A largely helical protein surface that mixes greasy side chains with polar and positively charged ones poses a chemical problem: a binder has to bury the former without stranding the latter away from water. Here that surface belonged to ClpS, the ATP-dependent Clp protease adaptor from Planctomycetota, and the binder was a nanobody. All structures and binding effects described here were inferred by computation, not observed in experiments.

Target sequence: MSSHSPVTPTVPKEPRFVIPKDRSRPSSKEALPPWVVMLHDDEVNEMGFVCEVLCAVTALNLPTAFTVMLKAHRHGESVVTRTHREYGELLAERLIDEGLCVSLRKL

Starting nanobody: QVQLVESGGGLVQPGGSLRLSCAASRSILSRYAVGWYRQAPGKERESVASHLIDDLIYYADSVKGRFTISRDNAKNTVYLQMNSLKPEDTAVYYCTTIDLETIETSWGQGTQVTVSS

Modelled complex:
């Protein structure tokens, strides 16, 4: 389906991960503190692969994913995104399924 | 820091071409990620093209197939070849670099590209 058949997760037909559309503001009036999906440094994955997985699973574009990956490499960990618990759990699960070292943390 | 100076902008008709250049103040291109951003009036700045590491190159969907980023490390220069230009490409174009060691970002002052008949 993708116009490019590289093994990289380019979004051509835009296999958009269909996430329930959030309305203007979640009705969780006690949605504090927010959750964060954290990427951790690892020795297994190449930098380009990490970036492509981040782009395929999250809404990050490649330059932003690259910065997240660099921070994890240099500082040991980096915030991928801040979000609500349920969405953060979904993202973390999918990132882990692709082989990334990820955790979900409540601030 | 690294100073970046863009050039090559101007007025061009739809379907035309321009080549933007970005001169860097020192030899950083072999160890830096480089990119181009643009900002049209009233719009948010957007990434247009990036040459991140080795073979990892990014293009925004709106410019794929029309724009090509390249760099000449010997000249410390980054290029953006823009073909088949459209009025929607009208914006100020900024050259950027990211230091791979420090994650510091540098920006040029920008060059205006106007696509209009």
């Amino acid at each position: 389906m993708s116009s490019h058949s590289p093994v990289t997760p380019t979004v051509p037909k835009e296999p958009r991960f269909v996430i329930p559309k959030d309305r203007s503001r979640p009705s969780s009036k006690e949605a504090l503190p927010p959750w964060v999906v954290m990427l951790h440094d690892d020795e297994v994955n190449e930098m380009g692969f990490v970036c492509e997985v981040l782009c395929a699973v999250t809404a990050l574009n490649l330059p932003t994913a690259f910065t997240v990956m660099l921070k994890a490499h240099r500082h040991g960990e980096s915030v991928v995104t801040r979000t609500h618990r349920e969405y953060g759990e979904l993202l973390a699960e999918r990132l882990i399924d692709e082989g990334l070292c990820v955790s979900l943390r409540k601030l | 820091q690294v100073q970046l100076v863009e050039s090559g902008g101007g007025l061009v008709q739809p379907g035309g071409s321009l080549r933007l250049s970005c001169a860097a103040s020192r030899s950083i291109l072999s160890r830096y990620a480089v990119g181009w951003y643009r900002q049209a009036p009233g719009k948010e700045r957007e990434s247009v093209a990036s040459h991140l590491i080795d073979d990892l190159i990014y293009y925004a969907d709106s410019v794929k197939g029309r724009f090509t980023i390249s760099r000449d490390n010997a000249k410390n220069t980054v290029y953006l070849q823009m073909n088949s230009l459209k009025p929607e490409d009208t914006a100020v174009y900024y050259c950027t670099t990211i230091d791979l060691e420090t994650i510091e970002t540098s920006w040029g002052q920008g060059t205006q590209v106007t696509v209009s008949s």

Residues are numbered sequentially along each chain, not by an antibody scheme. Every substitution was made in the nanobody, and each variant was built on and compared with the current lead, initially the starting design.

## Variant 1: positions 50, 52 and 98

Ser50 and Leu52 in CDR2 were both changed to Arg, and Ile98 in CDR3 to Leu. Leu52 had rested against target Leu62 and Phe66, while Ser50 grazed target Pro63 and Ile98 grazed target Thr67 and Leu70. Predicted affinity fell sharply, and no reliable binding geometry emerged. Burying charges against a greasy patch was a plausible cause, though no substitution was isolated.

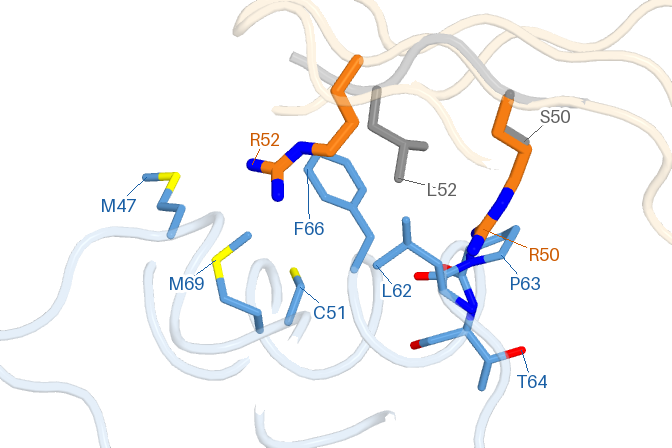
Leu52 to Arg and Ser50 to Arg, overlaid on the earlier pose near target Leu62, Pro63 and Phe66, with old side chains gray, new ones orange and target residues blue. The close-ups each come from a single predicted structure, whose polar contacts are dashed; a bond that most other predictions lack is treated as absent in the text.

## Variant 2: positions 50 and 100

This variant combined Ser50 to Gly, at the edge of target Pro63, with Leu100 to Phe in CDR3, where leucine lay against target Phe66 and Leu70. Predicted affinity fell, and the placement of the nanobody became uncertain. The ring may have fitted poorly, or glycine may have loosened CDR2.

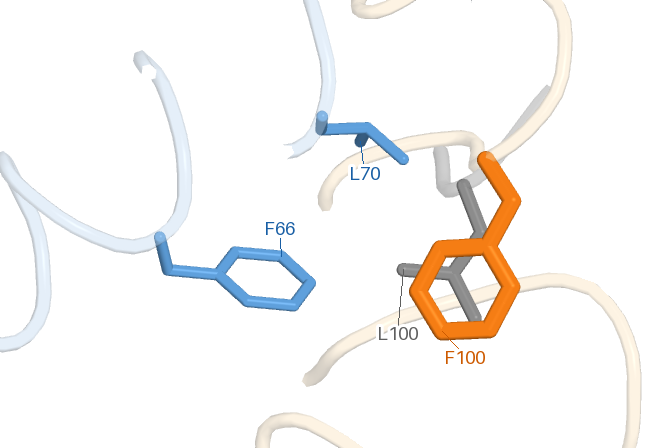
Leu100 to Phe beside target Phe66 and Leu70.

## Variant 3: position 103

Ile103 in CDR3, which contacted target Leu70, Lys71 and Arg74, was shortened to Val. Predicted affinity rose, making this the current lead. Valine kept those neighbors and added target His75, while the backbone hydrogen bond to target Arg74 passed from binder Glu101 to Leu100. The smaller side chain probably let the loop settle differently against the helix.

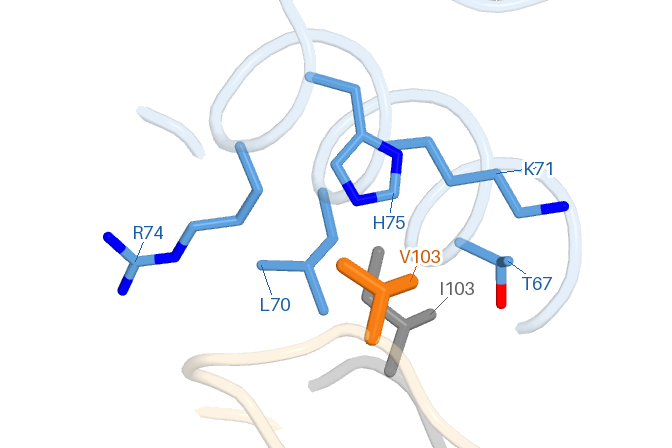
Ile103 to Val among target Leu70, Lys71, Arg74 and His75.

## Variant 4: positions 50, 58 and 103

Ser50 to Val came with Tyr58 to Asn and Val103 to Asn. Ser50 had brushed target Pro63, Tyr58 in CDR2 had covered target Asn61, Leu62 and Pro63, and Val103 had met target Leu70, Lys71, Arg74 and His75. A steep fall in predicted affinity followed, with no dependable pose. The asparagines likely removed nonpolar surface from both ends of the interface.

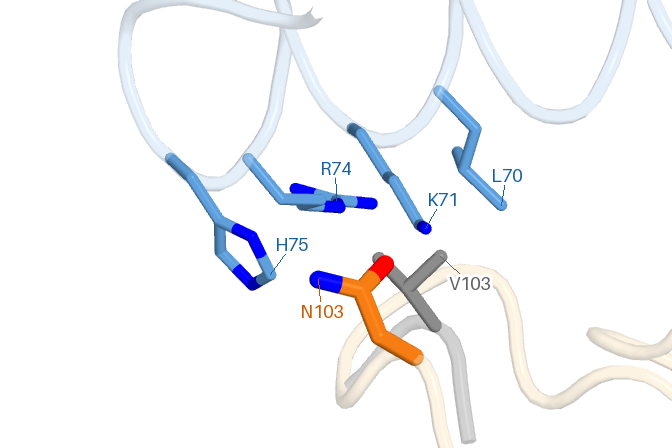
Val103 to Asn, overlaid on the earlier pose near target Leu70, Lys71, Arg74 and His75.

## Variant 5: positions 98 and 105

Ile98 to Leu was paired with Thr105 to Pro in CDR3. Ile98 had only skimmed target Thr67 and Leu70, and Thr105 had no stable contact. Predicted affinity rose, and both substitutions entered the current lead. Leu98 reached target Phe66, binder Leu100 gained packing against target Leu70, and Pro105 stayed clear of the target. Leucine's different branching may have improved the fit, or proline may have steadied the loop.

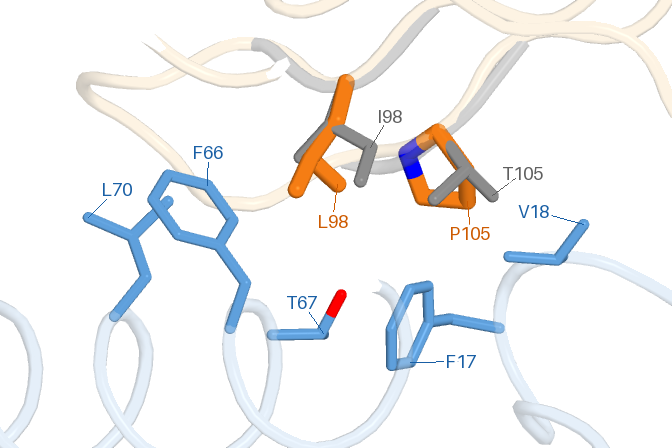
Ile98 to Leu and Thr105 to Pro, with the old binder overlaid on the new pose and target Phe66, Thr67 and Leu70 drawn.

## Variant 6: positions 52 and 100

Leu52 and Leu100 each became Gln. The first had touched target Leu62, Pro63 and Phe66; the second had touched target Phe66 and Leu70, with its backbone bonded to target Arg74. Predicted affinity fell heavily, and the complex could not be modelled with confidence. Polar amides were presumably poor replacements for the hydrocarbon around target Phe66.

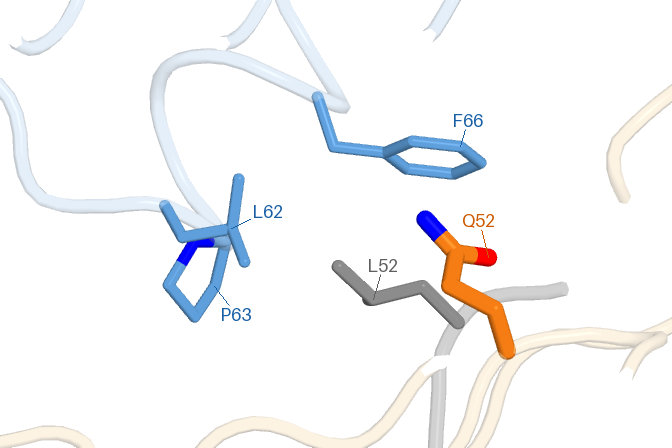
Leu52 to Gln, overlaid on the earlier pose near target Leu62, Pro63 and Phe66.

## Variant 7: position 33

Ala33 in CDR1, in marginal contact with target Phe66, was enlarged to Leu. This substitution alone caused a large fall in predicted affinity. Leu33 made no lasting target contact, binder Leu98 traded target Phe66 for Thr67, and binder Ser50 pressed against target Pro63. The extra bulk seemed to displace neighboring side chains.

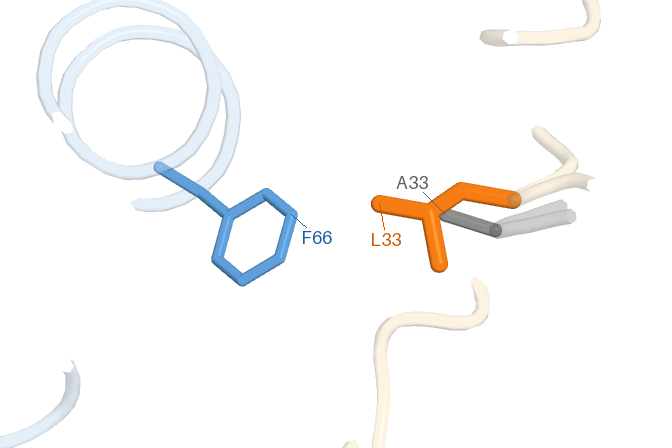
Ala33 to Leu near target Phe66.

## Variant 8: position 53

Ile53 in CDR2, lying against target Phe66, was changed to Leu. Predicted affinity was essentially unchanged, and the current lead kept isoleucine. Leucine made the same contact, suggesting that either isomer could serve here.

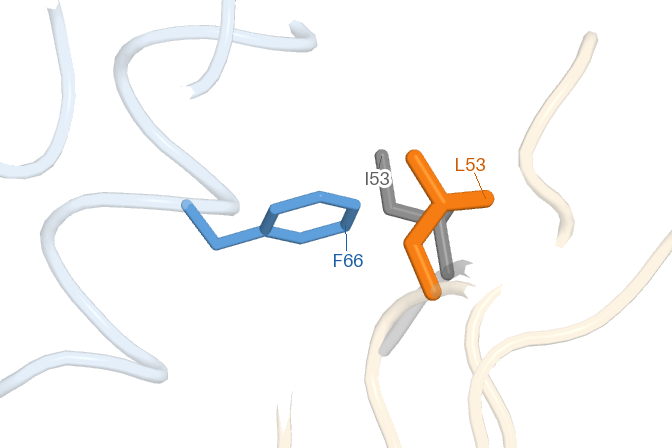
Ile53 to Leu beside target Phe66.

## Variant 9: positions 100, 103 and 105

Leu100 and Val103 both became Ile, and Pro105 became Glu. Leu100 had met target Phe66, Leu70 and Arg74, Val103 had met target Leu70, Lys71, Arg74 and His75, and Pro105 had no steady partner. Predicted affinity fell substantially. All those contacts survived, and binder Ile53 even gained target Met47, so the contacts did not explain the loss. The variant did, however, undo substitutions from both earlier gains.

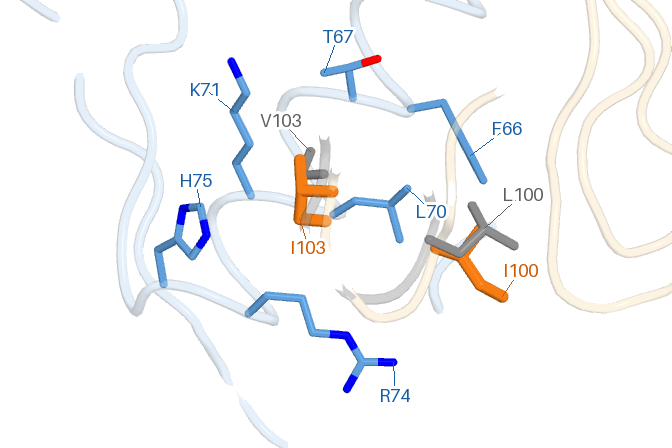
Val103 to Ile and Leu100 to Ile near target Phe66, Leu70, Lys71, Arg74 and His75.

## Variant 10: positions 99 and 100

Asp99 to Leu in CDR3 accompanied Leu100 to Ile. Asp99 had grazed target Leu70, while Leu100 lay on target Phe66 and Leu70 and hydrogen-bonded to target Arg74. Again, predicted affinity fell a long way. Leu99 found no stable partner, and Ile100 lost Phe66 while keeping the rest. Both variants with Ile100 fared poorly, hinting that branching near the backbone was unwelcome, although neither tested it alone.

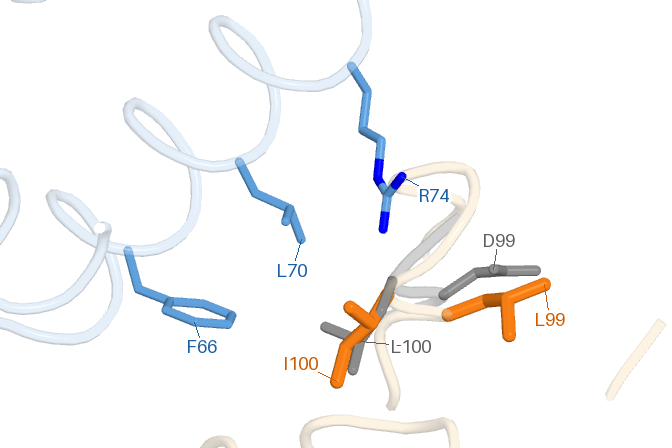
Leu100 to Ile and Asp99 to Leu near target Phe66, Leu70 and Arg74.

## Variant 11: positions 52, 53 and 58

Leu52 and Ile53 were changed to Asp, and Tyr58 to Asn. Together the original residues had covered target Asn61, Leu62, Pro63 and Phe66. The fall in predicted affinity was severe, leaving no trustworthy pose. Carboxylates are costly to strip of water, and this mostly nonpolar patch probably offered little in return.

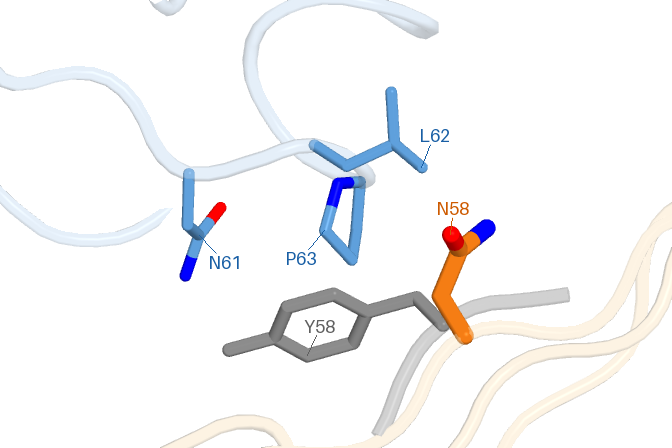
Tyr58 to Asn, overlaid on the earlier pose near target Asn61, Leu62 and Pro63.

## Variant 12: position 52

Leu52, in contact with target Leu62, Pro63 and Phe66, was changed to Pro. Predicted affinity fell sharply. Proline retained only Phe66, and binder Leu56 also lost target Leu62. The short ring apparently lacked leucine's reach and may have distorted CDR2.

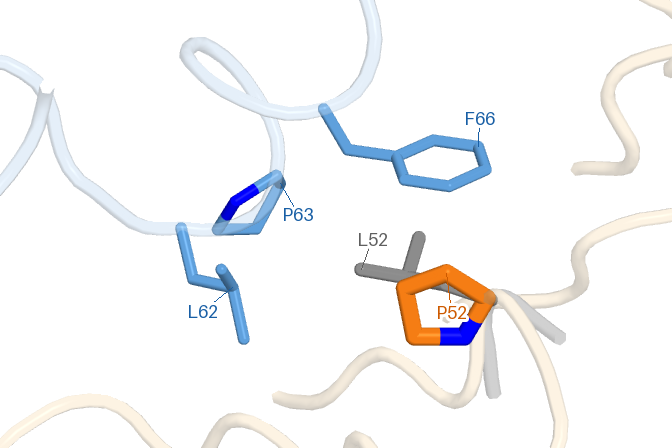
Leu52 to Pro near target Leu62, Pro63 and Phe66.

## Variant 13: positions 56 and 103

Leu56 to Glu in CDR2 was combined with Val103 to Leu. Leu56 had leaned on target Leu62, and Val103 on target Leu70, Lys71, Arg74 and His75. Predicted affinity fell far below that of the current lead, with no convincing binding mode. A charge beside Leu62 or extra bulk at binder position 103 could each have contributed.

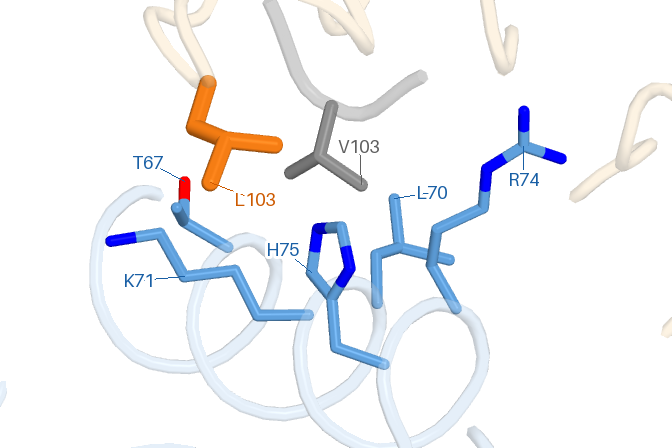
Val103 to Leu among target Leu70, Lys71, Arg74 and His75.

## Variant 14: positions 28, 53 and 54

Ile28 in CDR1 and Asp54 in CDR2, neither in steady contact with the target, became Pro. Ile53, against target Phe66, became Leu. Predicted affinity rose, and the current lead took all three substitutions. Leu53 now touched target Met47 as well as Phe66. Binder Leu56 gained target Phe66 and Leu98 gained target Thr67 and Leu70, though Leu100 lost Leu70. Since Leu53 alone had been neutral, one or both prolines likely helped, perhaps by shaping the loops, as neither held a target contact.

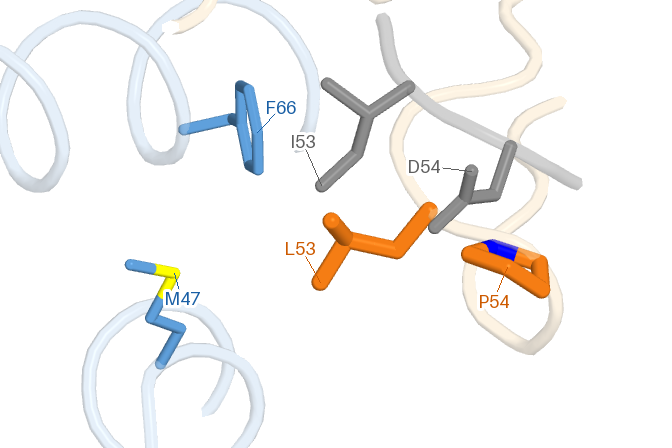
Ile53 to Leu and Asp54 to Pro near target Met47 and Phe66.

## Variant 15: positions 52 and 57

Leu52 to Val was paired with Ile57 to Leu in CDR2. Leu52 had bridged target Leu62 and Phe66, while Ile57 just brushed Leu62. Predicted affinity fell. Val52 reached only Phe66, Leu57 remained peripheral, and binder Leu56 lost Phe66. Valine was probably too short to span the patch.

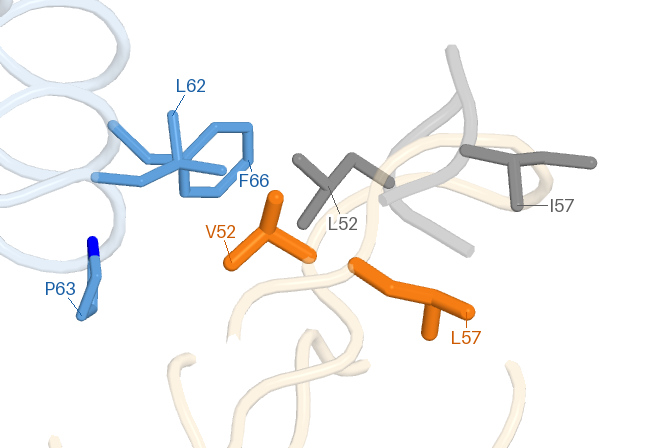
Leu52 to Val and Ile57 to Leu near target Leu62, Pro63 and Phe66.

## Variant 16: positions 52, 101 and 102

Leu52, against target Leu62 and Phe66, became Phe. In CDR3, Glu101 became Trp and Thr102 became Asn; they had lightly touched target Arg74 and His75, respectively. The result was a large fall in predicted affinity. Phe52 added target Pro63, Trp101 lay against Arg74, and Asn102 had no steady partner. Binder Leu100 regained target Leu70, while Leu98 lost target Thr67. The contacts offered no clear explanation, though crowding or the loss of negative charge near Arg74 may have mattered.

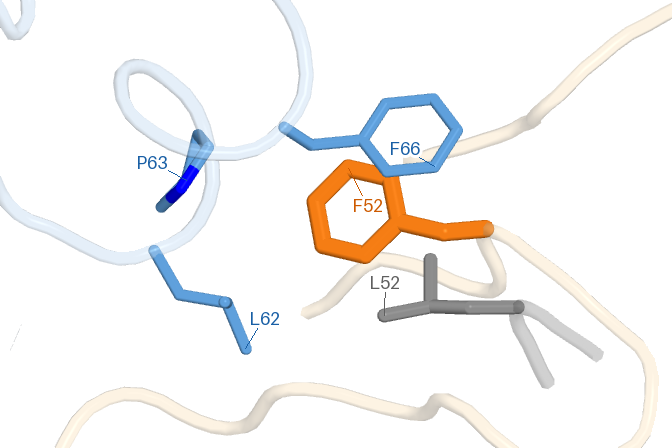
Leu52 to Phe near target Leu62, Pro63 and Phe66.

## Variant 17: positions 50, 58 and 100

The substitutions were Ser50 to Ile, Tyr58 to Val and Leu100 to Trp. Ser50 had skimmed target Pro63, Tyr58 had covered target Asn61, Leu62 and Pro63, and Leu100 had met target Phe66 and bonded to target Arg74. Predicted affinity fell steeply, and no pose was credible. Valine probably could not replace tyrosine's broad face, and the bulkier residues may have clashed.

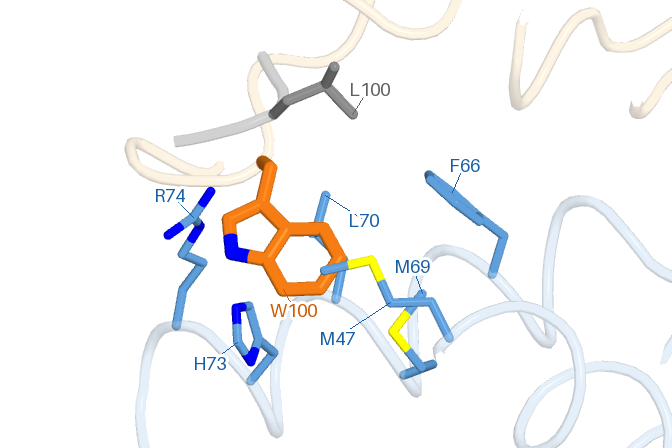
Leu100 to Trp, overlaid on the earlier pose near target Phe66, Leu70 and Arg74.

## The resulting design

Variant 14 was the best overall, with a confidently modelled interface and predicted affinity far above the start. It carried Ile28 to Pro, Ile53 to Leu, Asp54 to Pro, Ile98 to Leu, Ile103 to Val and Thr105 to Pro.

Final nanobody: QVQLVESGGGLVQPGGSLRLSCAASRSPLSRYAVGWYRQAPGKERESVASHLLPDLIYYADSVKGRFTISRDNAKNTVYLQMNSLKPEDTAVYYCTTLDLETVEPSWGQGTQVTVSS

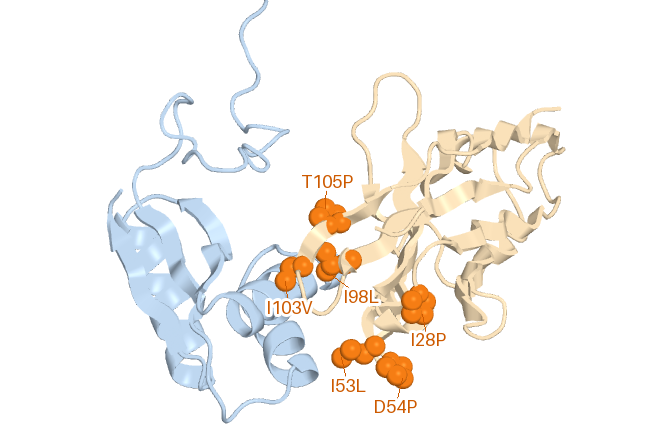
The final complex, with the target pale blue, the binder pale orange and side chains that differ from the start shown as orange spheres.

The predictions favored medium-sized aliphatic side chains around target Phe66, supplied by binder leucines 52, 53, 56, 98 and 100. Leu52 and Leu56 also covered target Leu62, Leu53 reached target Met47, and Leu98 met target Thr67 and Leu70. At one end, the binder's aromatic Tyr58 lay across target Asn61, Leu62 and Pro63. At the other, the compact Val103 fitted among target Leu70, Lys71, Arg74 and His75, and the backbone of binder Leu100 hydrogen-bonded to Arg74. Prolines outside the contact surface accompanied gains, but were never tested alone.

The predictions disfavored bulk at binder position 33, proline at 52 and isoleucine in place of Val103. With less certainty, because the substitutions came in groups, they also argued against polar or charged side chains at the nonpolar contacts and against any of the replacements tried for Ser50, Leu52, Tyr58 or Leu100. Side-chain size and shape appeared to matter more than simply adding hydrophobic surface.